# Reading a nanobody interface with a MoaD/ThiS family protein

The target, a MoaD/ThiS family protein from Actinomycetota: MKVVLRHPTREVEVDGLSTVSSVLKRLDILPDTVLVIRNGELLMSSEHLEPDDVIELRPVISGG

The starting binder, a nanobody: EVQLVESGGGLVKPGGSLRLSCAASGFTFSVLAEAWFRQAPGKEREFVSKINRYGNTYYADSVKGRFTISRDNAKNSLYLQMNSLRAEDTAVYYCARFELRGDLAYPIWGQGTLVTVSS

Co-folded model of the target and the binder:
């Protein structure tokens, strides 16, 4: 699947994984540091992904 | 500043019902989704339900069929109808809003409202 990371915008391919949490772990991204978006919808860490999905990762701004 | 204020928590017997409200105030950017989370004592905060900007809803398996999320855009409010409550539903319930600002994401959390399900 294609993963579009933001800030700055870049793309990576991740294959053989079926959940948001597994993709974030493969990319060494802490779940609390990004929101995961598919087709304009927020995905939770446990949600299932299909091999041809395109997901967008947007870094989270917090008060710290 | 966006603020989220939850209300409607309380003590209820198993099998009972409760309706939570979340009022939002302040300036709103591009809202990606609104959600409810909960945190039981000694546990991590867990996802309960979300509603996207198109009105599509999603529920954690543990609450599916018992809880209903809804939104009233005119009142800038989010609701969670909780039916058939069980002891394991006891938690502090948090309203959340997820906004997009440029290339970045901006999660906003309420202070929480306590729900206790006990005989």
């Amino acid at each position: 699947m294609k993963v579009v990371l933001r800030h700055p915008t870049r793309e990576v391919e991740v294959d053989g994984l079926s959940t948001v949490s597994s993709v974030l772990k493969r990319l060494d991204i802490l779940p609390d540091t990004v929101l995961v978006i598919r087709n304009g919808e927020l995905l939770m860490s446990s949600e299932h992904l299909e091999p041809d999905d395109v997901i967008e990762l947007r870094p989270v701004i917090s008060g710290g | 500043e966006v603020q989220l204020v939850e209300s409607g928590g309380g003590l209820v017997k198993p099998g009972g019902s409760l309706r939570l409200s979340c009022a939002a105030s302040g300036f709103t950017f591009s809202v990606l989704a609104e959600a409810w989370f909960r945190q039981a004592p000694g546990k991590e905060r867990e996802f309960v339900s979300k509603i996207n900007r198109y009105g599509n809803t999603y529920y954690a398996d543990s609450v599916k069929g018992r809880f209903t999320i809804s939104r009233d855009n005119a009142k800038n409010s989010l609701y969670l109808q909780m039916n058939s409550l069980r002891a394991e539903d006891t938690a502090v319930y948090y309203c959340a809003r997820f906004e997009l600002r440029g290339d970045l994401a901006y999660p906003i959390w309420g202070q929480g409202t306590l729900v206790t399900v006990s005989s």

The site had two neighbouring parts. The binder's CDR3 lay along target residues R58 to I61 and reached target H7 and L35. CDR1, CDR2 and framework residue F47 faced the target's stretch from I37 to E47, where hydrophobic L42 and M44 sat among acidic side chains. Residues are numbered sequentially along each chain, without an antibody numbering scheme.

Every structure and outcome here was computed, and none was confirmed by experiment. Each round made substitutions in the parent, meaning the best design up to that point.

## The CDR3 backbone and its neighbours

Round 1 changed A to G at position 105 and Y to R at position 106. A105 had touched target L35 and V60 and made backbone hydrogen bonds with target P59 and I61, while Y106 had rested on I61. Predicted affinity rose, and the variant became the parent. G105 kept the backbone bonds, R106 only grazed the target, and binder R101 settled against target I61. Glycine may have eased the backbone pairing, but neither substitution was tested alone.

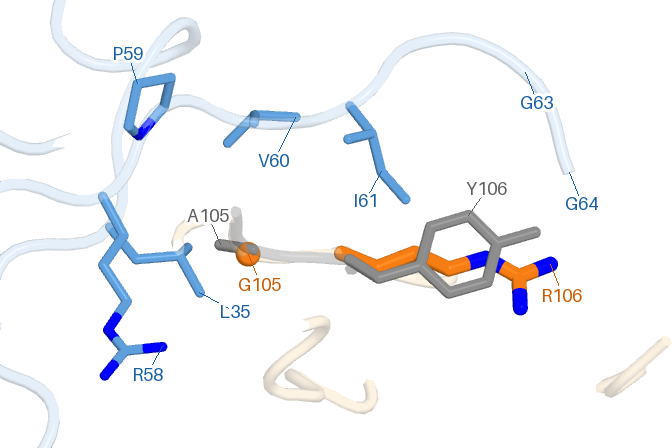
Positions 105 (A to G) and 106 (Y to R), with old side chains gray, new ones orange, and target residues including L35, P59, V60 and I61 blue. These views use one predicted model apiece and draw its polar contacts as dashes; the discussion ignores those that don't recur across predictions.

Round 2 changed S to D at position 30, Y to F at position 54 and P to I at position 107. S30 had made no stable contact, Y54 had brushed target E41, and P107 had touched target V60. Set against the parent, the variant showed superior predicted binding and replaced it. F54 lay against target E41, I107 spanned target L35 and V60, and D30 stayed uninvolved. Added packing plausibly helped, though the credit could not be divided.

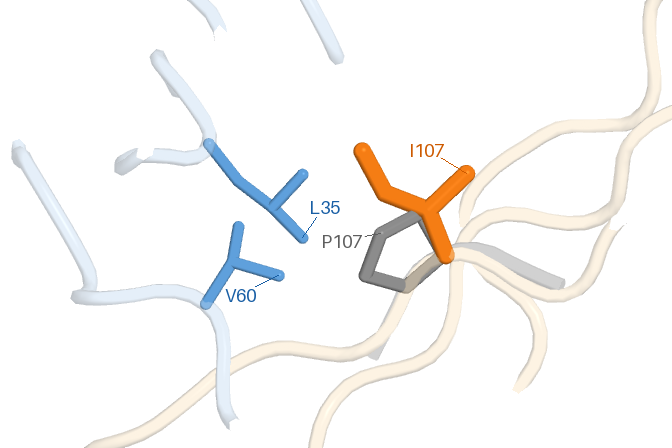
P to I at position 107, beside target L35 and V60.

Round 3 changed G to V at position 105, where glycine had paired with the backbone of target P59 and I61. The modelled interaction suffered, and the parent stayed. Valine kept the pairing and added contacts with target L35 and R58, but binder L32 lost target L42. A branched side chain here may have shifted how the whole nanobody sat.

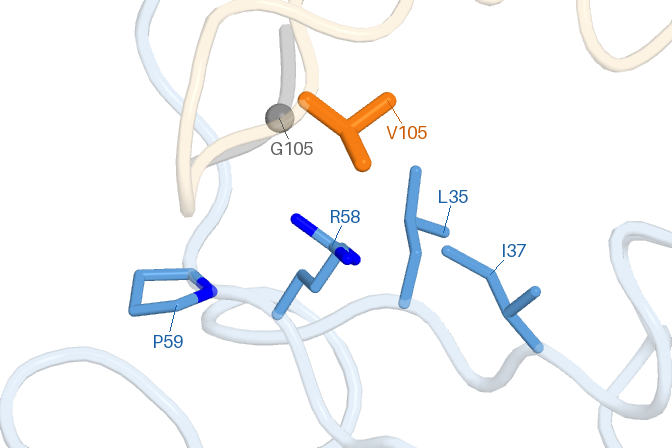
G to V at position 105, among target L35, I37, R58 and P59.

## CDR2 and the surrounding loops

Round 4 changed N to G at position 52, whose asparagine had hydrogen-bonded to target E41. The substitution was predicted to improve binding and was carried forward. G52 hardly reached the target, but binder N56 took up a bond to target E41, and binder Y58 met target M44 and bonded to target S46. Binder R53 lost its bond to the backbone of target G40. Removing one side chain apparently let its neighbours fit better.

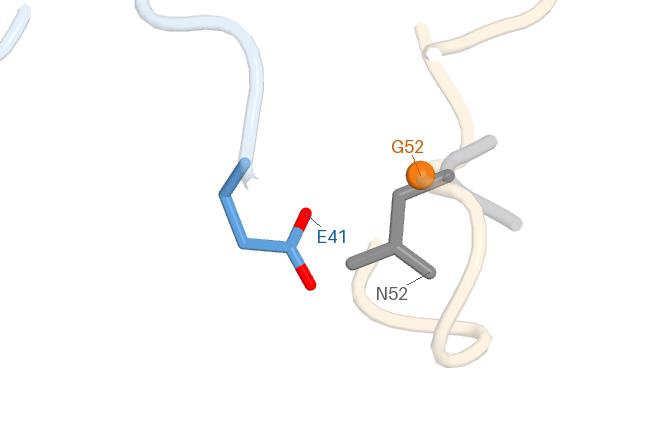
N to G at position 52, near target E41.

Round 5 changed L to D at position 32 and L to Y at position 104. L32 had covered target I37, E41 and L42, and L104 had covered target H7, P59 and I61. Computed affinity fell steeply, and the pair was dropped. Y104 kept its partners and added a hydrogen bond to target H7, whereas D32 only bonded to the backbone of target L42. A carboxylate on a hydrophobic patch beside a glutamate was the likelier problem, though it was not isolated.

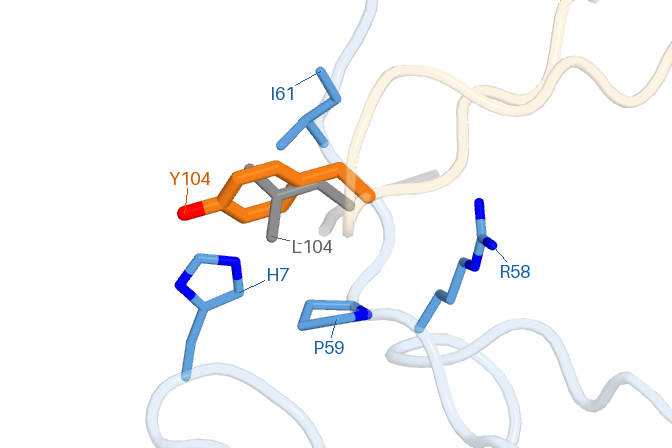
L to Y at position 104, with target H7, R58, P59 and I61.

Round 6 changed F to R at position 54 and R to I at position 106. F54 had leaned on target G40 and E41, and R106 on target I61. Predicted binding was indistinguishable from that of the parent, which was retained. R54 formed a salt bridge with target E41 and bonded to the backbone of target N39, while I106 kept target I61. The new polar bonds may only have repaid the cost of shedding water.

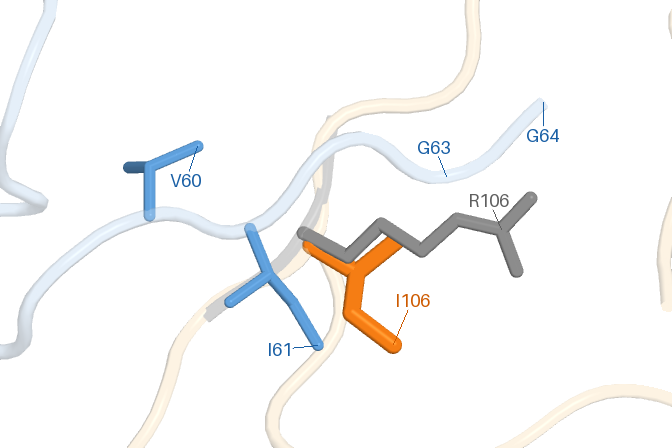
R to I at position 106, near target V60, I61, G63 and G64.

Round 7 changed G to E at position 105, the backbone partner of target P59 and I61. The predicted interaction suffered badly, and the variant was set aside. E105 gained a salt bridge with target R58 and a hydrogen bond to target H7, but the backbone pairing vanished, and binder L100 and G102 let go of target R58. Accommodating glutamate seemed to pull CDR3 out of place.

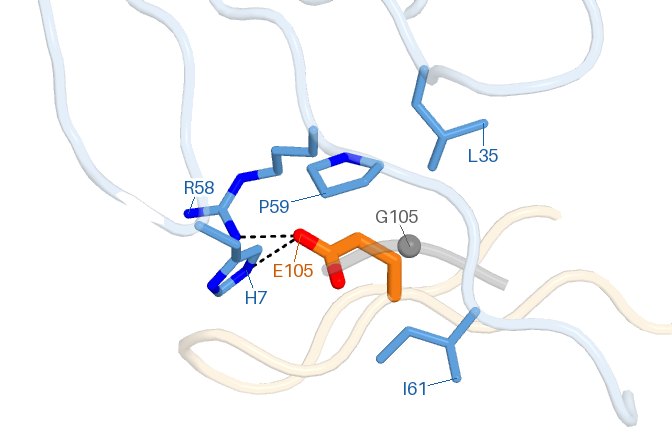
G to E at position 105, among target H7, L35, R58, P59 and I61.

Round 8 changed F to L at position 98 and L to Q at position 104. F98 had bridged target L35 and L42, and L104 had sat against target H7, P59 and I61. The pair was predicted to impair binding and was not kept. L98 reached only target L42, while Q104 kept the leucine's partners. Shorter reach at one position or greater polarity at the other could have been responsible.

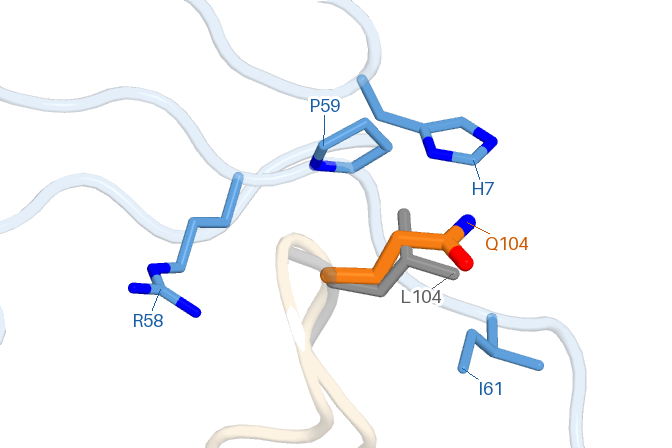
L to Q at position 104, with target H7, R58, P59 and I61.

Round 9 changed T to S at position 28, a CDR1 residue with no lasting target contact. Predicted affinity stayed level, and the parent remained. Serine made no stable contact either, which probably explained the indifference.

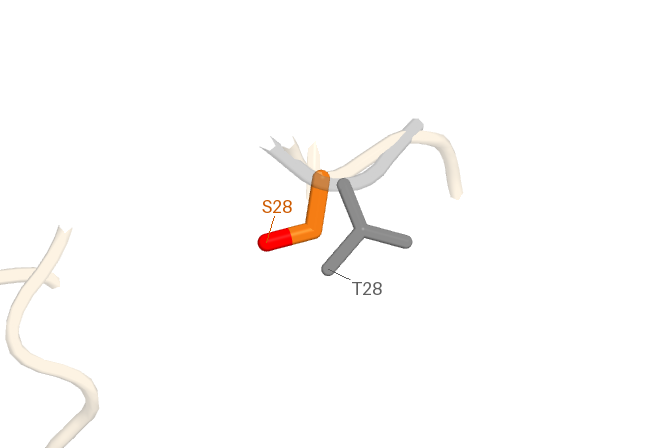
T to S at position 28, with no target residue near enough to draw.

## The face opposite target E41 to E47

Round 10 changed G to I at position 52 and Y to V at position 58. G52 had skimmed target E41, and binder Y58 had engaged target M44, S46 and E47. Modelled binding was far inferior to that of the parent, which stayed. I52 pressed on target E41, binder N56 lost its bond there, and V58 merely grazed target E47. Together they seemed to undo the arrangement gained in round 4.

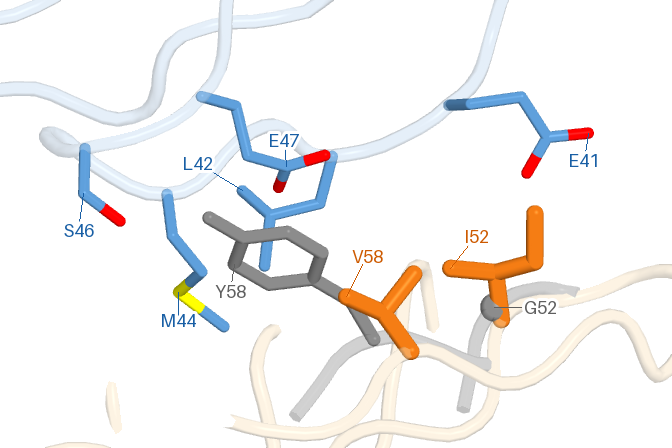
Positions 52 (G to I) and 58 (Y to V), with target E41, M44, S46 and E47.

Round 11 changed L to F at position 32, K to S at position 50 and L to Q at position 104. K50 had touched target L42 and M44, bonded to the L42 backbone and formed a salt bridge with target E47. L32 had met target I37, E41 and L42, and L104 target H7, P59 and I61. The computed interaction suffered greatly, and all three were dropped. F32 and Q104 kept those partners, but S50 made no stable contact, and binder F54 and Y58 lost contacts too. Losing the lysine was a plausible cause, though not separable here.

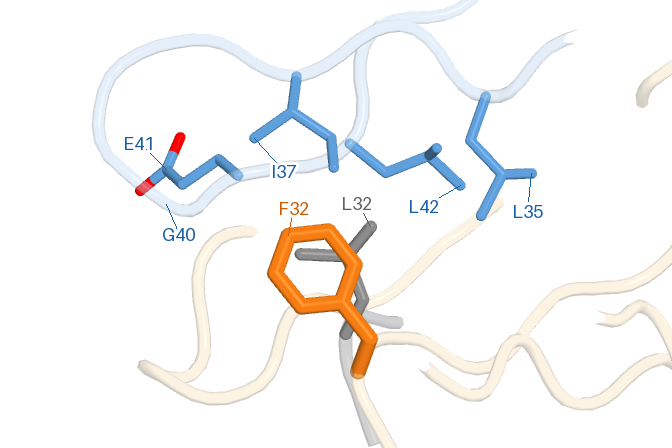
L to F at position 32, among target I37, G40, E41 and L42.

Round 12 changed only K to V at position 50, the lysine that had linked target L42, M44 and E47. This was predicted to impair binding, so lysine stayed. Valine touched just target M44, suggesting that a short hydrophobic group could not replace the lysine's reach and charge.

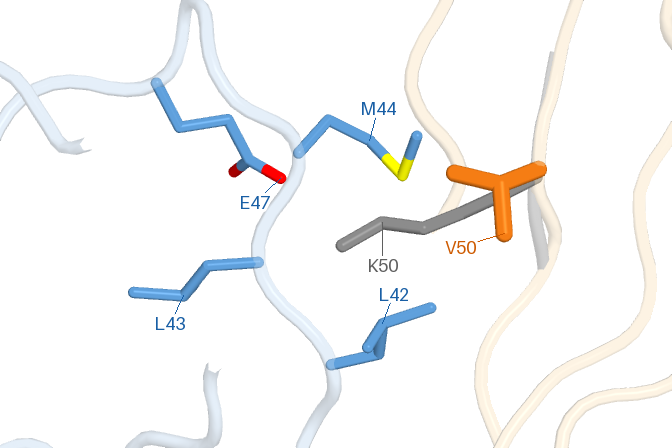
K to V at position 50, with target L42, L43, M44 and E47.

Round 13 changed R to K at position 53, N to W at position 56 and Y to R at position 58. R53 had brushed target G40 and E41, N56 had bonded to target E41, and Y58 had engaged target M44, S46 and E47. Predicted affinity fell, leaving the parent in place. K53 and W56 made only glancing contact, and the new arginine formed a salt bridge with target E47. That bridge apparently did not offset the lost hydrogen bonds and packing.

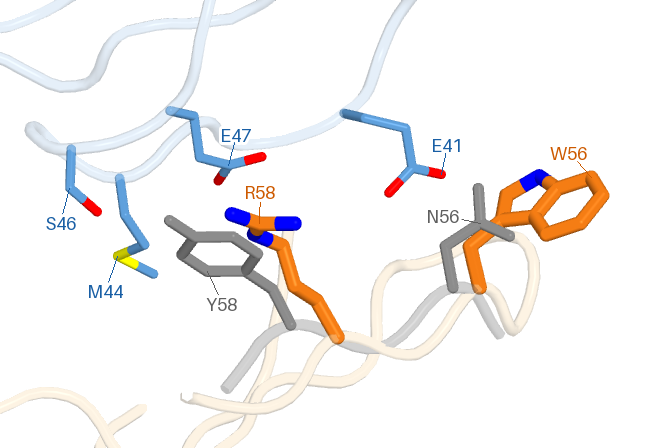
Positions 56 (N to W) and 58 (Y to R), with target E41, M44, S46 and E47.

Round 14 changed Y to H at position 58 and R to K at position 106. The tyrosine had contacted target M44, S46 and E47, and the arginine target I61. Computed binding could not be distinguished from that of the parent, which was kept. H58 retained only target E47, while K106 held target I61 and bonded to the backbone of target G63. Either both were tolerated or a gain masked a loss.

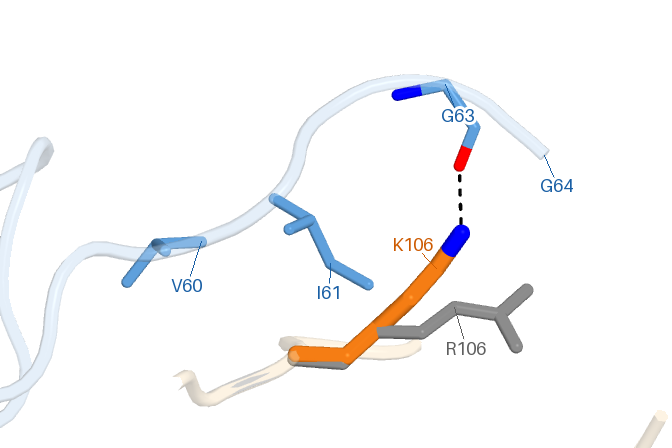
R to K at position 106, near target V60, I61, G63 and G64.

## Along the CDR3 and CDR2 loops

Round 15 changed L to I at position 104, where leucine had lain against target H7, P59 and I61. The predicted interaction suffered, so leucine stayed. Isoleucine missed target H7, and binder R106 lost target I61. Since the two side chains are isomers, shape was the likely explanation.

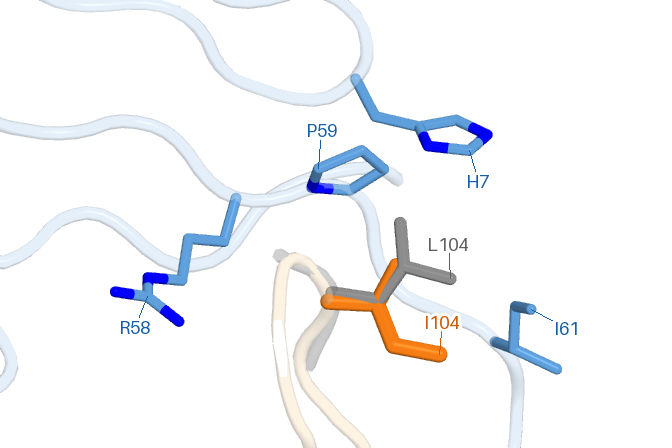
L to I at position 104, with target H7, R58, P59 and I61.

Round 16 changed F to N at position 54, whose ring had rested on target G40 and E41. This made no appreciable difference to predicted binding, and the parent stood. N54 had no stable contact, so the ring's packing seemed dispensable in this parent.

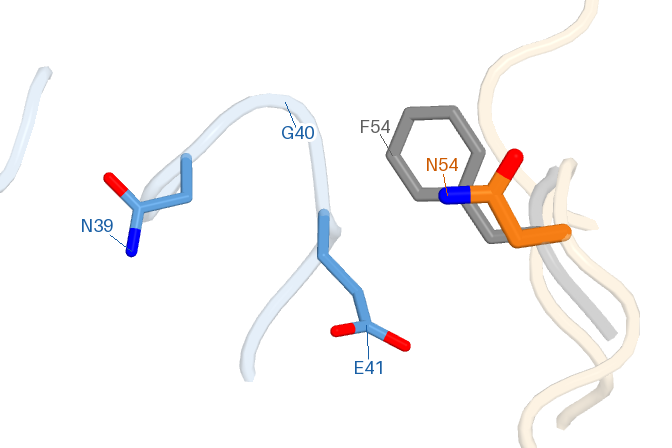
F to N at position 54, near target N39, G40 and E41.

Round 17 changed R to H at position 101, which by then only skimmed target I61. Modelled affinity stayed level, and arginine was retained. Histidine made no lasting contact, but there had probably been little to lose.

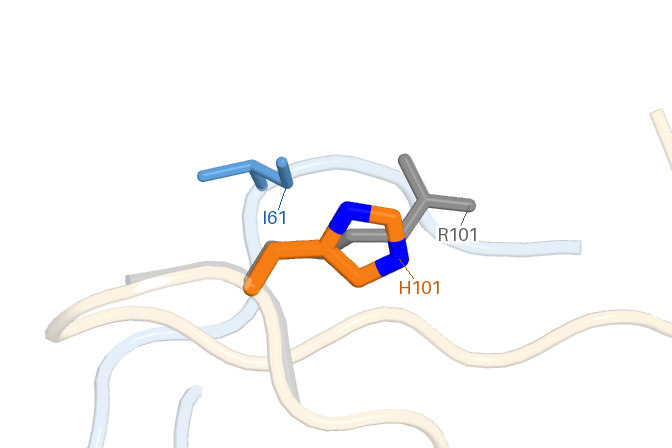
R to H at position 101, near target I61.

Round 18 changed K to L at position 50, F to Y at position 54 and G to I at position 105. K50 had held target L42, M44 and E47, F54 target G40 and E41, and G105 the backbone of target P59 and I61. Predicted binding was far inferior, and the variant was discarded. L50 scarcely reached target L42, Y54 bonded to the backbone of target N39, and I105 kept its pairing while pressing on target L35 and R58. The liabilities suggested by rounds 3 and 12 may have combined.

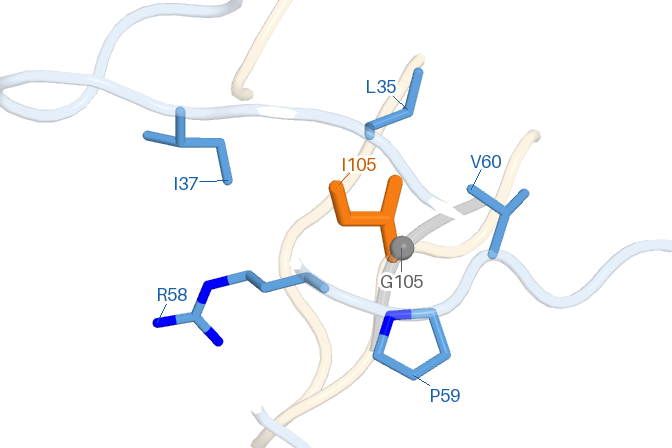
G to I at position 105, among target L35, I37, R58, P59 and V60.

Round 19 changed N to S at position 56, D to N at position 103 and R to K at position 106. N56 had bonded to target E41, D103 had lightly touched the region around target R6 and H7, and R106 had rested on target I61. The modelled interaction was essentially unaffected, and the parent stayed. S56 preserved the hydrogen bond, N103 met target R6, and K106 made only loose contacts. These conservative changes apparently preserved what mattered.

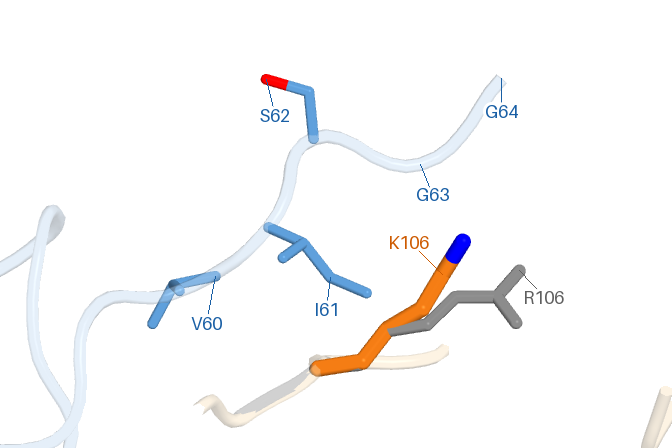
R to K at position 106, alongside target V60 to G64.

## The interface as a whole

The best design came from round 4: EVQLVESGGGLVKPGGSLRLSCAASGFTFDVLAEAWFRQAPGKEREFVSKIGRFGNTYYADSVKGRFTISRDNAKNSLYLQMNSLRAEDTAVYYCARFELRGDLGRIIWGQGTLVTVSS

It carried D30, G52, F54, G105, R106 and I107. Its predicted binding was far better than that of the starting nanobody, and its interface was modelled with moderate confidence.

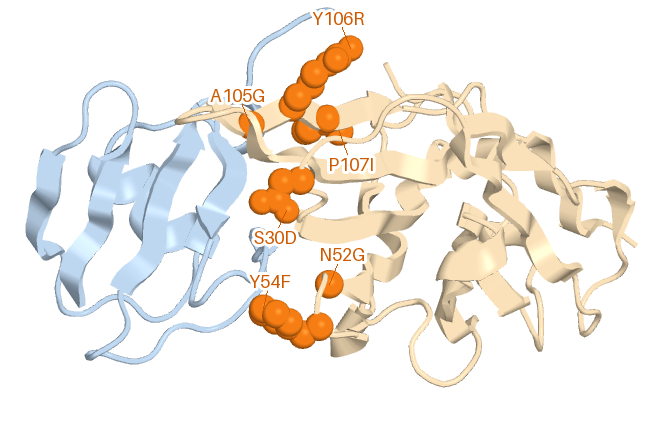
The final complex, with the target pale blue, the binder pale orange and side chains that differ from the start as orange spheres.

In CDR3, the predictions favored backbone pairing with target P59 and I61 through a glycine at binder position 105. Hydrophobic side chains surrounded it: L104 against target H7, P59 and I61 and, on evidence from combined substitutions, F98 and I107 against target L35.

Across the rest of the site, they favored a long, positive K50 reaching target L42 and E47, and a glycine at binder position 52. Less directly, they supported a hydrophobic residue at binder position 32, a small hydrogen-bond donor at 56 for target E41, and an aromatic ring at 58. Binder positions 28, 54, 101, 103 and 106 appeared tolerant of the changes tried.

The predictions argued against branched or acidic side chains at binder position 105, isoleucine at 104 and loss of the lysine at 50, and more tentatively against an acid at 32 or bulk at 52. They did not reward new salt bridges that came at the expense of existing hydrogen bonds and packing.